# Editing a nanobody against an Enterococcus MapZ family protein

Our target is an Enterococcus protein of the MapZ family, which positions the cell division site; the sequence may cover just one domain. The site we are looking at combines helices, a hydrophobic stretch of strand and several loops rich in small, polar residues.

Here is the target: AQDAAQAVQAAQAAQAAQAAQAAQAQAAQQAANSSSVNKNSANQPIMATRQSDVADTANAAWNWAPGVQESVINTCIQRGYIVQGGYRLEKVRIENGQGYYNLYATSTKSSLMNGIGENALPFYIVTINCKTGWFGGNGSR

And here is the starting nanobody: DVQLVESGGGLVQPGGSLRLSCAASESIFSGSTMAWYRQGPGEQRELVAVIQSGGSAKYADSVKGRFTISRDNAKNMVYLLMSNLRPEDTAVYYCNRLFSEPWGQGTQVTVSS

In silico complex, binder last:
């Protein structure tokens, strides 16, 4: 039972890593196209937003699998990344029928945000696969 | 598995300097944002500094101008140069990938006269 669960976690991690690599390549293209002044953000989202996916608001890919949203958010609270009521989720893009969301801290009251200061908010935490519950950010790479 | 080993802590007088080191047991620094955290007595762990794979850094307000994070990607090393240390900087310092688990043992920094 645990071996099967670990194998599933390993497969999900590999799939998420491939999705993150694809998103990195697309982000490099969008960064080249945008060439906007970087606002000294040391922690930008790992996935580029695909506006056509975000605009497709009725797509079932955005529907969270049962319990996944609560599980990821509770884990992030327990780890001190965010506090209840002090975060925001934003749709990012769809890959392989699976919607990805970015999680941002909007409050400095969590332990890990306390020292960063309010001027850094909203602060990107991780990107989340709403179907599998995989999450990771710039540290997961 | 990834192993991160912090070192370089010690006892130092206020106003002193220390340089902390973080070594990975695997070559993971390419593409990864690394961070230093600290946990003082009776406190929760807090973020101190962040460095992107390309070297761009961001600091907690309490350490700006006194601490410098750096990295050597060829050696898979991250450093924290701490200057003008204060008693409030006393903590166990941890290195990790940003917003990731698990944690190493940390390295104790004690600032006391």
């Amino acid at each position: 039972a645990q071996d099967a669960a670990q194998a599933v976690q390993a497969a999900q991690a590999a799939q998420a890593a491939q999705a993150a690599q694809a998103a990195q390549a697309q982000a490099a293209q969008q960064a080249a196209n945008s060439s906007s002044v970087n606002k000294n953000s040391a922690n930008q989202p790992i996935m580029a937003t695909r506006q056509s996916d975000v605009a497709d608001t009725a797509n079932a890919a955005w529907n969270w699998a049962p319990g996944v949203q609560e599980s990821v958010i509770n884990t992030c609270i327990q780890r001190g990344y965010i506090v209840q009521g002090g975060y925001r989720l934003e749709k990012v893009r769809i890959e392989n029928g699976q919607g990805y969301y970015n999680l941002y801290a909007t409050s400095t009251k969590s332990s890990l945000m306390n020292g960063i200061g309010e001027n850094a908010l909203p602060f990107y935490i991780v990107t989340i696969n709403c179907k599998t519950g995989w999450f990771g950010g710039n540290g997961s790479r | 598995d990834v192993q991160l080993v912090e070192s370089g802590g010690g006892l130092v007088q206020p106003g002193g300097s220390l340089r902390l080191s973080c070594a990975a047991s695997e070559s993971i620094f390419s593409g990864s944002t690394m961070a230093w955290y600290r946990q003082g007595p009776g406190e929760q762990r807090e973020l101190v500094a962040v460095i992107q794979s390309g070297g761009s850094a961001k600091y907690a307000d309490s350490v700006k101008g006194r601490f410098t994070i750096s990295r050597d990607n060829a050696k898979n090393m991250v450093y924290l140069l701490m200057s003008n240390l204060r008693p409030e900087d006393t903590a166990v310092y941890y290195c990790n990938r940003l917003f990731s688990e698990p944690w190493g043992q940390g390295t104790q920094v004690t600032v006391s006269s």

Every structure and binding effect you will meet is predicted, not measured. Numbering runs sequentially along each chain and follows no antibody scheme.

At the outset, the binder's F99, in CDR3, nestles among target residues Y81, L112, M113, F123 and I125. CDR1 meets the target's N138, CDR2 reaches its S41 and A42, and the framework lies along its S111 to I116 segment. We compare each mutant with the parent sequence, meaning the best design so far.

## G31→D/Q52→N

With G31→D in CDR1 and Q52→N in CDR2, predicted affinity rises sharply. Glycine only grazes the target's R141, whereas aspartate rests against it and forms a salt bridge. The shorter N52 still touches target A42 and hydrogen-bonds to the S41 backbone, but gives up the bond to A42. Framework D61 also gains contact with target I116. The charge pair is a plausible cause, though the edits are not separated. We carry both forward.

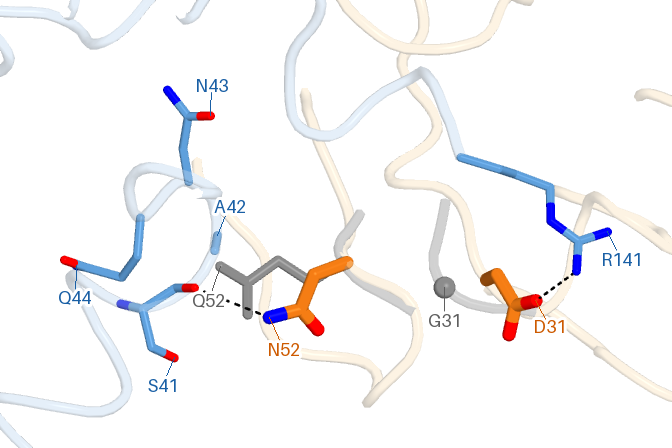
G31→D/Q52→N is shown near target S41, A42 and R141, with old side chains gray, new ones orange and target residues blue. Here and below, any dashes link polar atoms that lie close in one sampled model; the text follows the consensus of the predictions, so the two can differ.

## S100→E

Computed binding goes up with S100→E in CDR3. Serine hardly reaches the target, while glutamate lies against its G139 and S140 and hydrogen-bonds to S140. The extra length probably brings an acceptor within range of that loop. E100 joins the parent sequence.

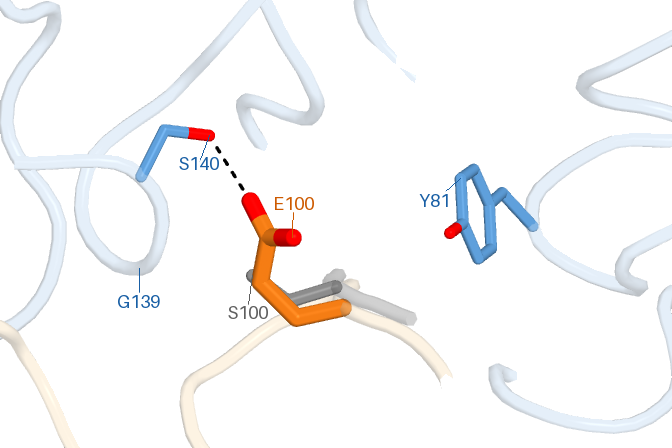
S100→E appears beside target Y81, G139 and S140.

## S53→V

S53→V, in CDR2, is predicted to be very damaging. Neither residue holds a lasting contact with the target, but neighboring N52 loses its hydrogen bond to the target's S41 backbone. Perhaps the branched valine changes the shape of CDR2.

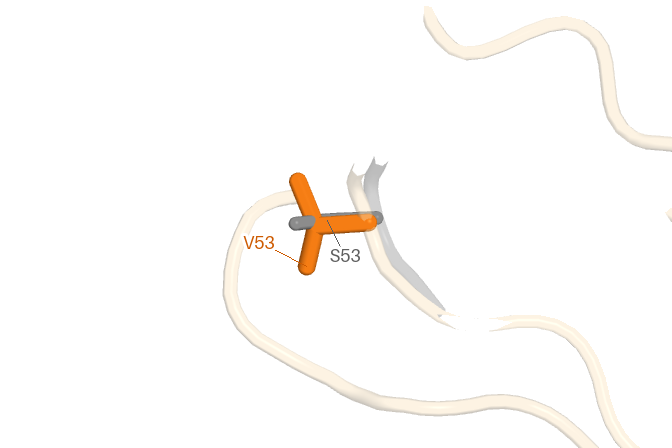
S53→V is shown with the old binder overlaid on the new pose and no target residue near enough to draw.

## T33→V

The modelled interaction gets much weaker with T33→V in CDR1. Valine preserves both the contact and the backbone hydrogen bond with target N138. Elsewhere, though, binder S56 parts from target A42, and binder K58 from target F123. Replacing a hydroxyl with a methyl may therefore disturb how CDR2 sits.

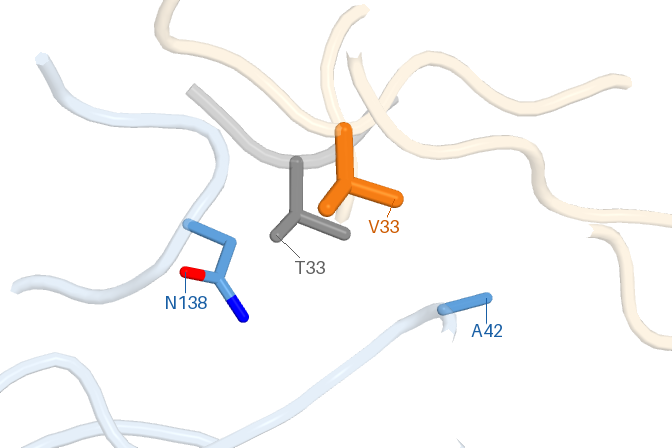
T33→V is drawn with target A42 and N138.

## V50→F/F99→I

Combine V50→F in CDR2 with F99→I in CDR3, and predicted affinity falls steeply. In the parent, V50 just brushes target A42, while F99 occupies the hydrophobic patch. The mutant cannot be placed reliably, so crowding at 50 and loss of the ring at 99 remain only possible explanations.

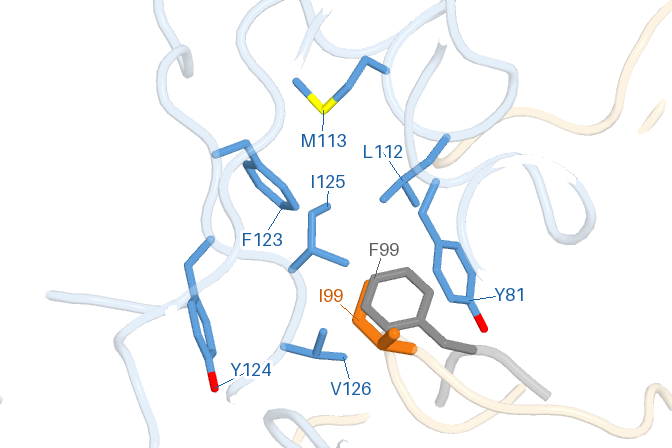
F99→I is seen among target Y81, L112, M113, F123 and I125.

## T33→I/F99→G

T33→I/F99→G sends computed binding far down. Glycine removes the side chain that fills the target's hydrophobic patch, and isoleucine puts nonpolar bulk beside target N138. Either could be costly, and we have no trustworthy pose to consult.

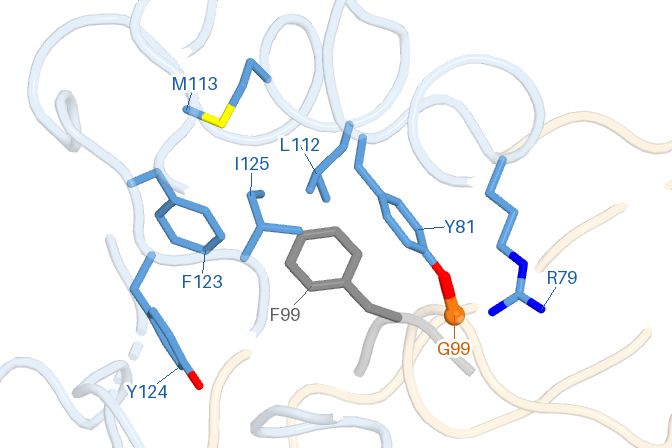
F99→G is shown facing target Y81, L112, M113, F123 and I125.

## L98→Y

For L98→Y in CDR3, predicted affinity drops a long way. The parent's leucine only skims target N43 and G139, yet the tyrosine mutant has no dependable binding geometry. Light contact need not mean spare room, and the rigid ring may simply not fit.

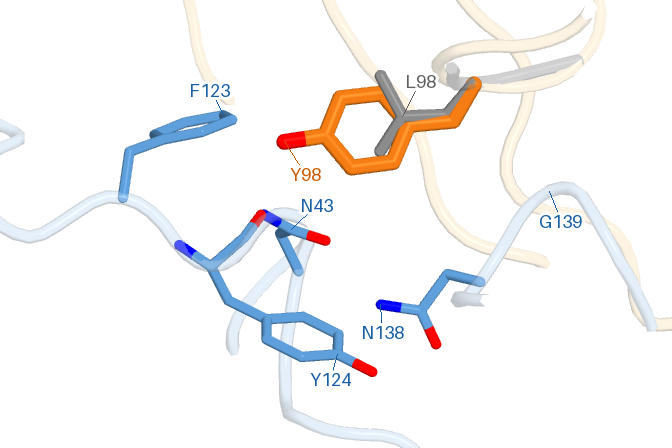
L98→Y is overlaid on the earlier pose, near target N43, F123 and G139.

## D31→E/S32→T

The CDR1 pair D31→E/S32→T is predicted to be tolerated, with essentially no change. Glutamate loses aspartate's salt bridge to target R141, while threonine settles against target G139, which serine only brushes. The loss and gain may offset each other. We keep the parent sequence.

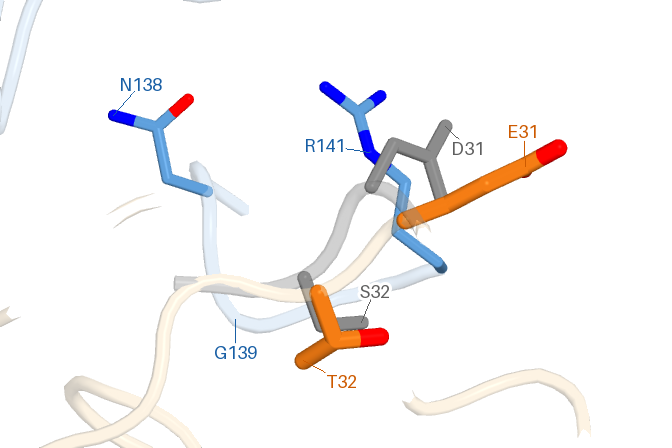
D31→E/S32→T appears alongside target N138, G139 and R141.

## S56→L/E100→A

With S56→L in CDR2 and E100→A in CDR3, the modelled interaction becomes far weaker. Leucine makes looser contact with target A42 than serine does, and alanine cannot supply the hydrogen bond to target S140. Binder D31 and T33 also loosen against target R141 and N138. New contacts from the binder's R97 and L98 apparently do not compensate.

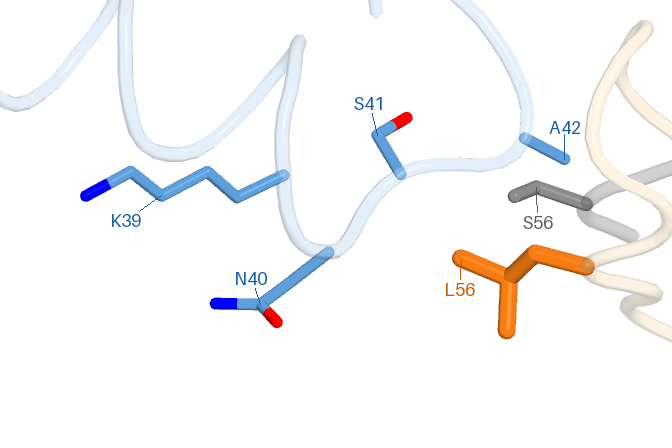
S56→L is drawn beside target K39, N40, S41 and A42.

## T33→G/R97→S

Computed binding goes down heavily for T33→G/R97→S. In the parent, these CDR1 and CDR3 residues lean on target N138 and G139, respectively. Trimming both may remove support for that loop, although the mutant's placement is too uncertain to tell.

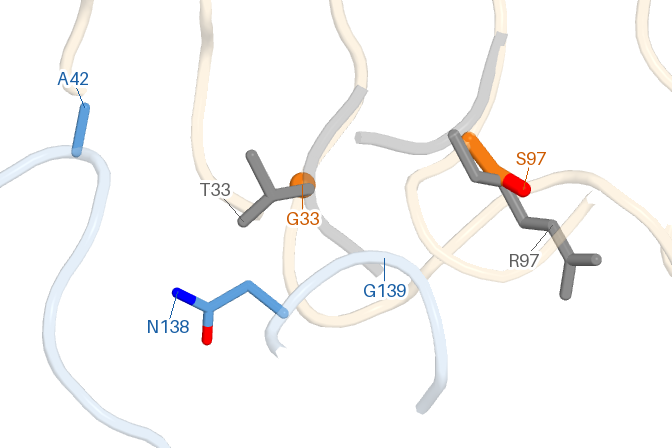
T33→G/R97→S is superimposed on the earlier pose, with target A42, N138 and G139.

## D31→K/F99→I

D31→K/F99→I is predicted to be severely damaging. Lysine puts a positive charge where aspartate pairs with target R141, and isoleucine again replaces the aromatic ring at the hydrophobic patch. Repulsion and poorer packing are reasonable guesses, but no reliable complex emerges.

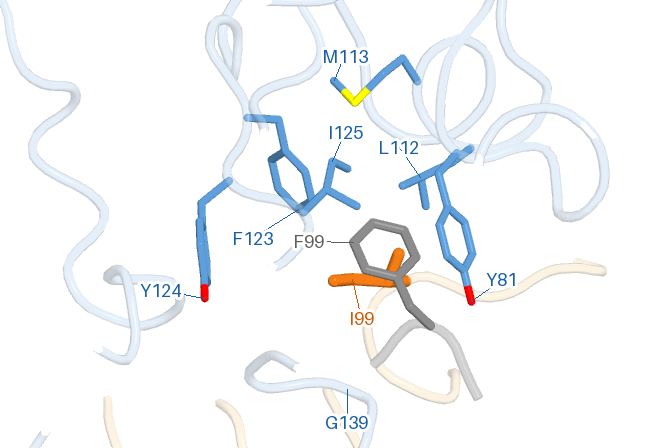
F99→I is pictured with target Y81, L112, M113, F123 and I125.

## S30→R/N52→E

Predicted affinity falls substantially with S30→R in CDR1 and N52→E in CDR2. Arginine adds only a glancing approach to target R141, a like charge. Glutamate bonds to the target backbone at A42 instead of S41. Meanwhile, binder D31, S56 and F99 lose close contact with target R141, A42 and M113, respectively, suggesting a widespread disturbance.

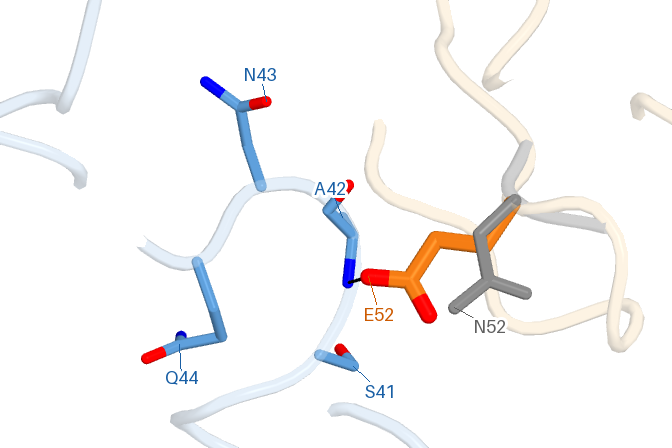
N52→E is shown by target S41, A42 and N43, with the old binder overlaid on the new pose.

## S56→Y

S56→Y alone makes the modelled interaction much weaker. Serine fits against target A42, whereas the tyrosine mutant yields no convincing pose. Together with the earlier leucine mutant, this suggests limited room here.

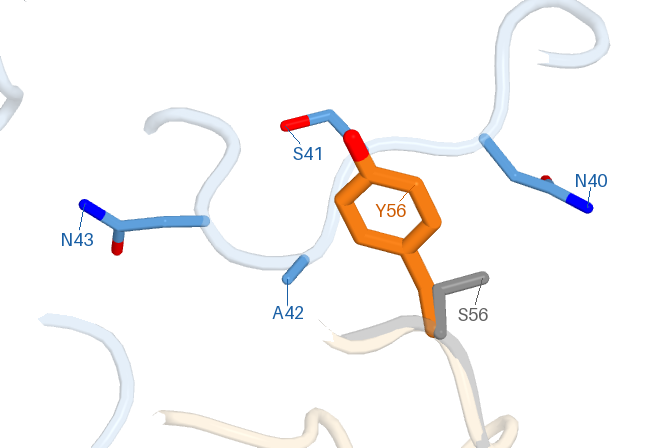
S56→Y is placed on the earlier pose, near target N40, S41, A42 and N43.

## T33→S/K58→F

T33→S in CDR1 with K58→F in CDR2 is predicted to be advantageous. Serine retains a hydroxyl and the same interactions with target N138. Phenylalanine keeps lysine's contacts with target A120 and F123 and adds I116, a nonpolar setting that should suit a ring. Nearby, binder D61 and S62 gain backbone hydrogen bonds with target I116 and G115, while binder A60 loses contact with G115. We cannot divide the credit, and both edits enter the parent sequence.

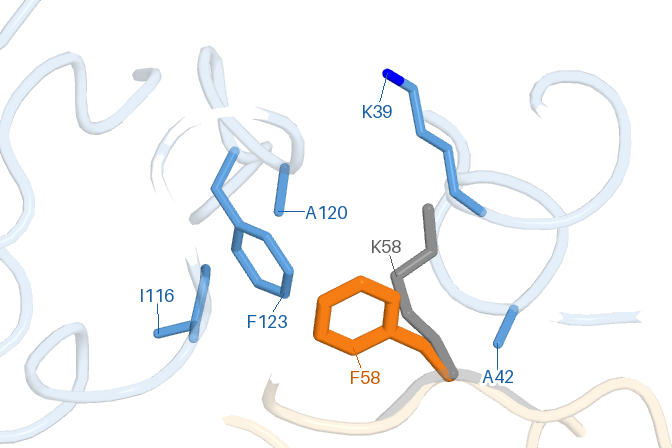
K58→F is shown with target I116, A120 and F123, the old binder superimposed on the new pose.

## S33→H/E100→N

Computed binding goes down with S33→H/E100→N. Histidine holds on to target N138 and adds a hydrogen bond to the A42 backbone, but binder N52 loses its bond to target S41. Asparagine trades glutamate's packing and S140 bond for a bond to the target's G139 backbone. The new bonds seem not to repay the losses.

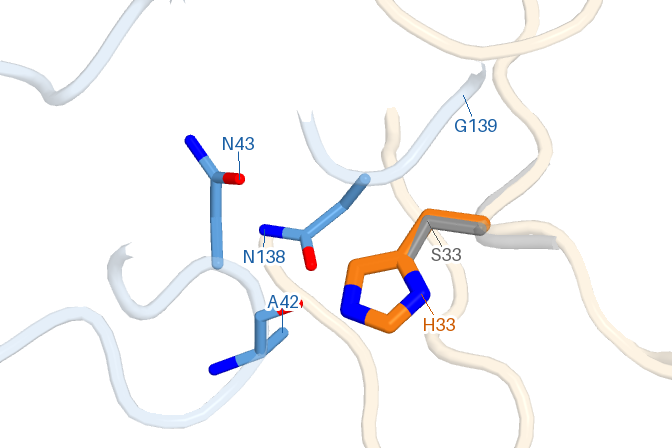
S33→H appears among target A42, N43, N138 and G139.

## R97→S

On its own, R97→S makes predicted affinity fall dramatically. The parent's arginine rests on target G139, and the mutant cannot be positioned with confidence. That modest contact hardly explains so large an effect; arginine may also help shape CDR3.

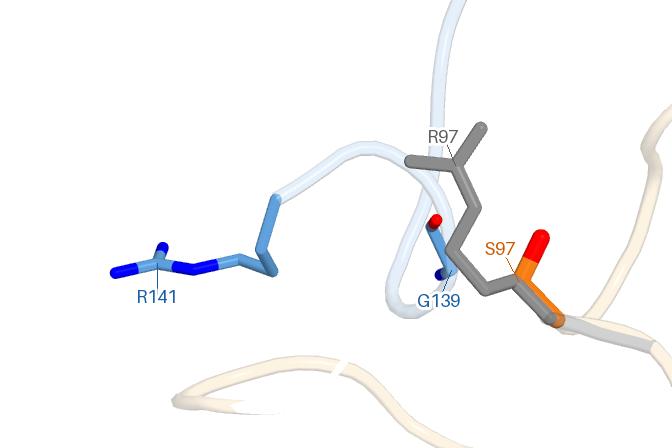
R97→S is overlaid on the earlier pose beside target G139 and R141.

## What this target wants from a binder

The best design carries G31→D/T33→S/Q52→N/K58→F/S100→E. Its predicted binding is far stronger than the starting nanobody's, and its interface is modelled with confidence.

Here is its sequence: DVQLVESGGGLVQPGGSLRLSCAASESIFSDSSMAWYRQGPGEQRELVAVINSGGSAFYADSVKGRFTISRDNAKNMVYLLMSNLRPEDTAVYYCNRLFEEPWGQGTQVTVSS

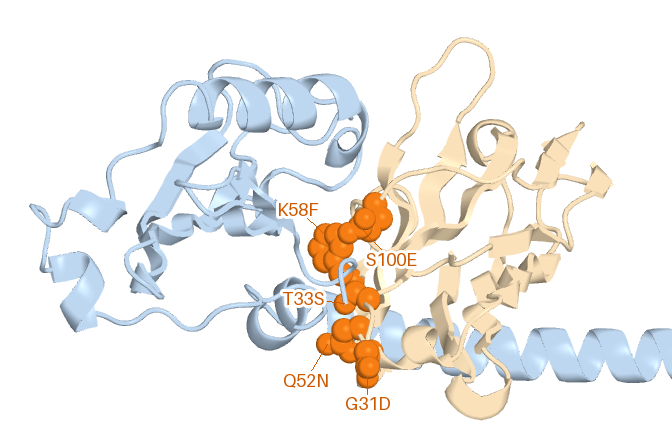
The whole final complex shows the target in pale blue, the binder in pale orange and the side chains changed from the start as orange spheres.

The predictions favor aromatic side chains on the target's hydrophobic surface: binder F99 against Y81, L112, M113, F123 and I125, and binder F58 against I116, A120 and F123. The framework supports them with backbone hydrogen bonds along the target's S111 to I116 segment.

At the polar loops, they favor a binder with glutamate at 100 to reach target S140, a small hydroxyl-bearing residue at 33 beside target N138, and asparagine at 52 by target S41. An acidic residue at 31 suits target R141, although the final model shows contact without the salt bridge.

They also favor leaving the binder's S53, S56, R97 and L98 alone. Avoid bulky rings at 56 and 98, valine at 33 or 53, and serine at 97. Replacing F99 or adding positive charge near target R141 also looks unfavorable, though that evidence comes only from paired edits.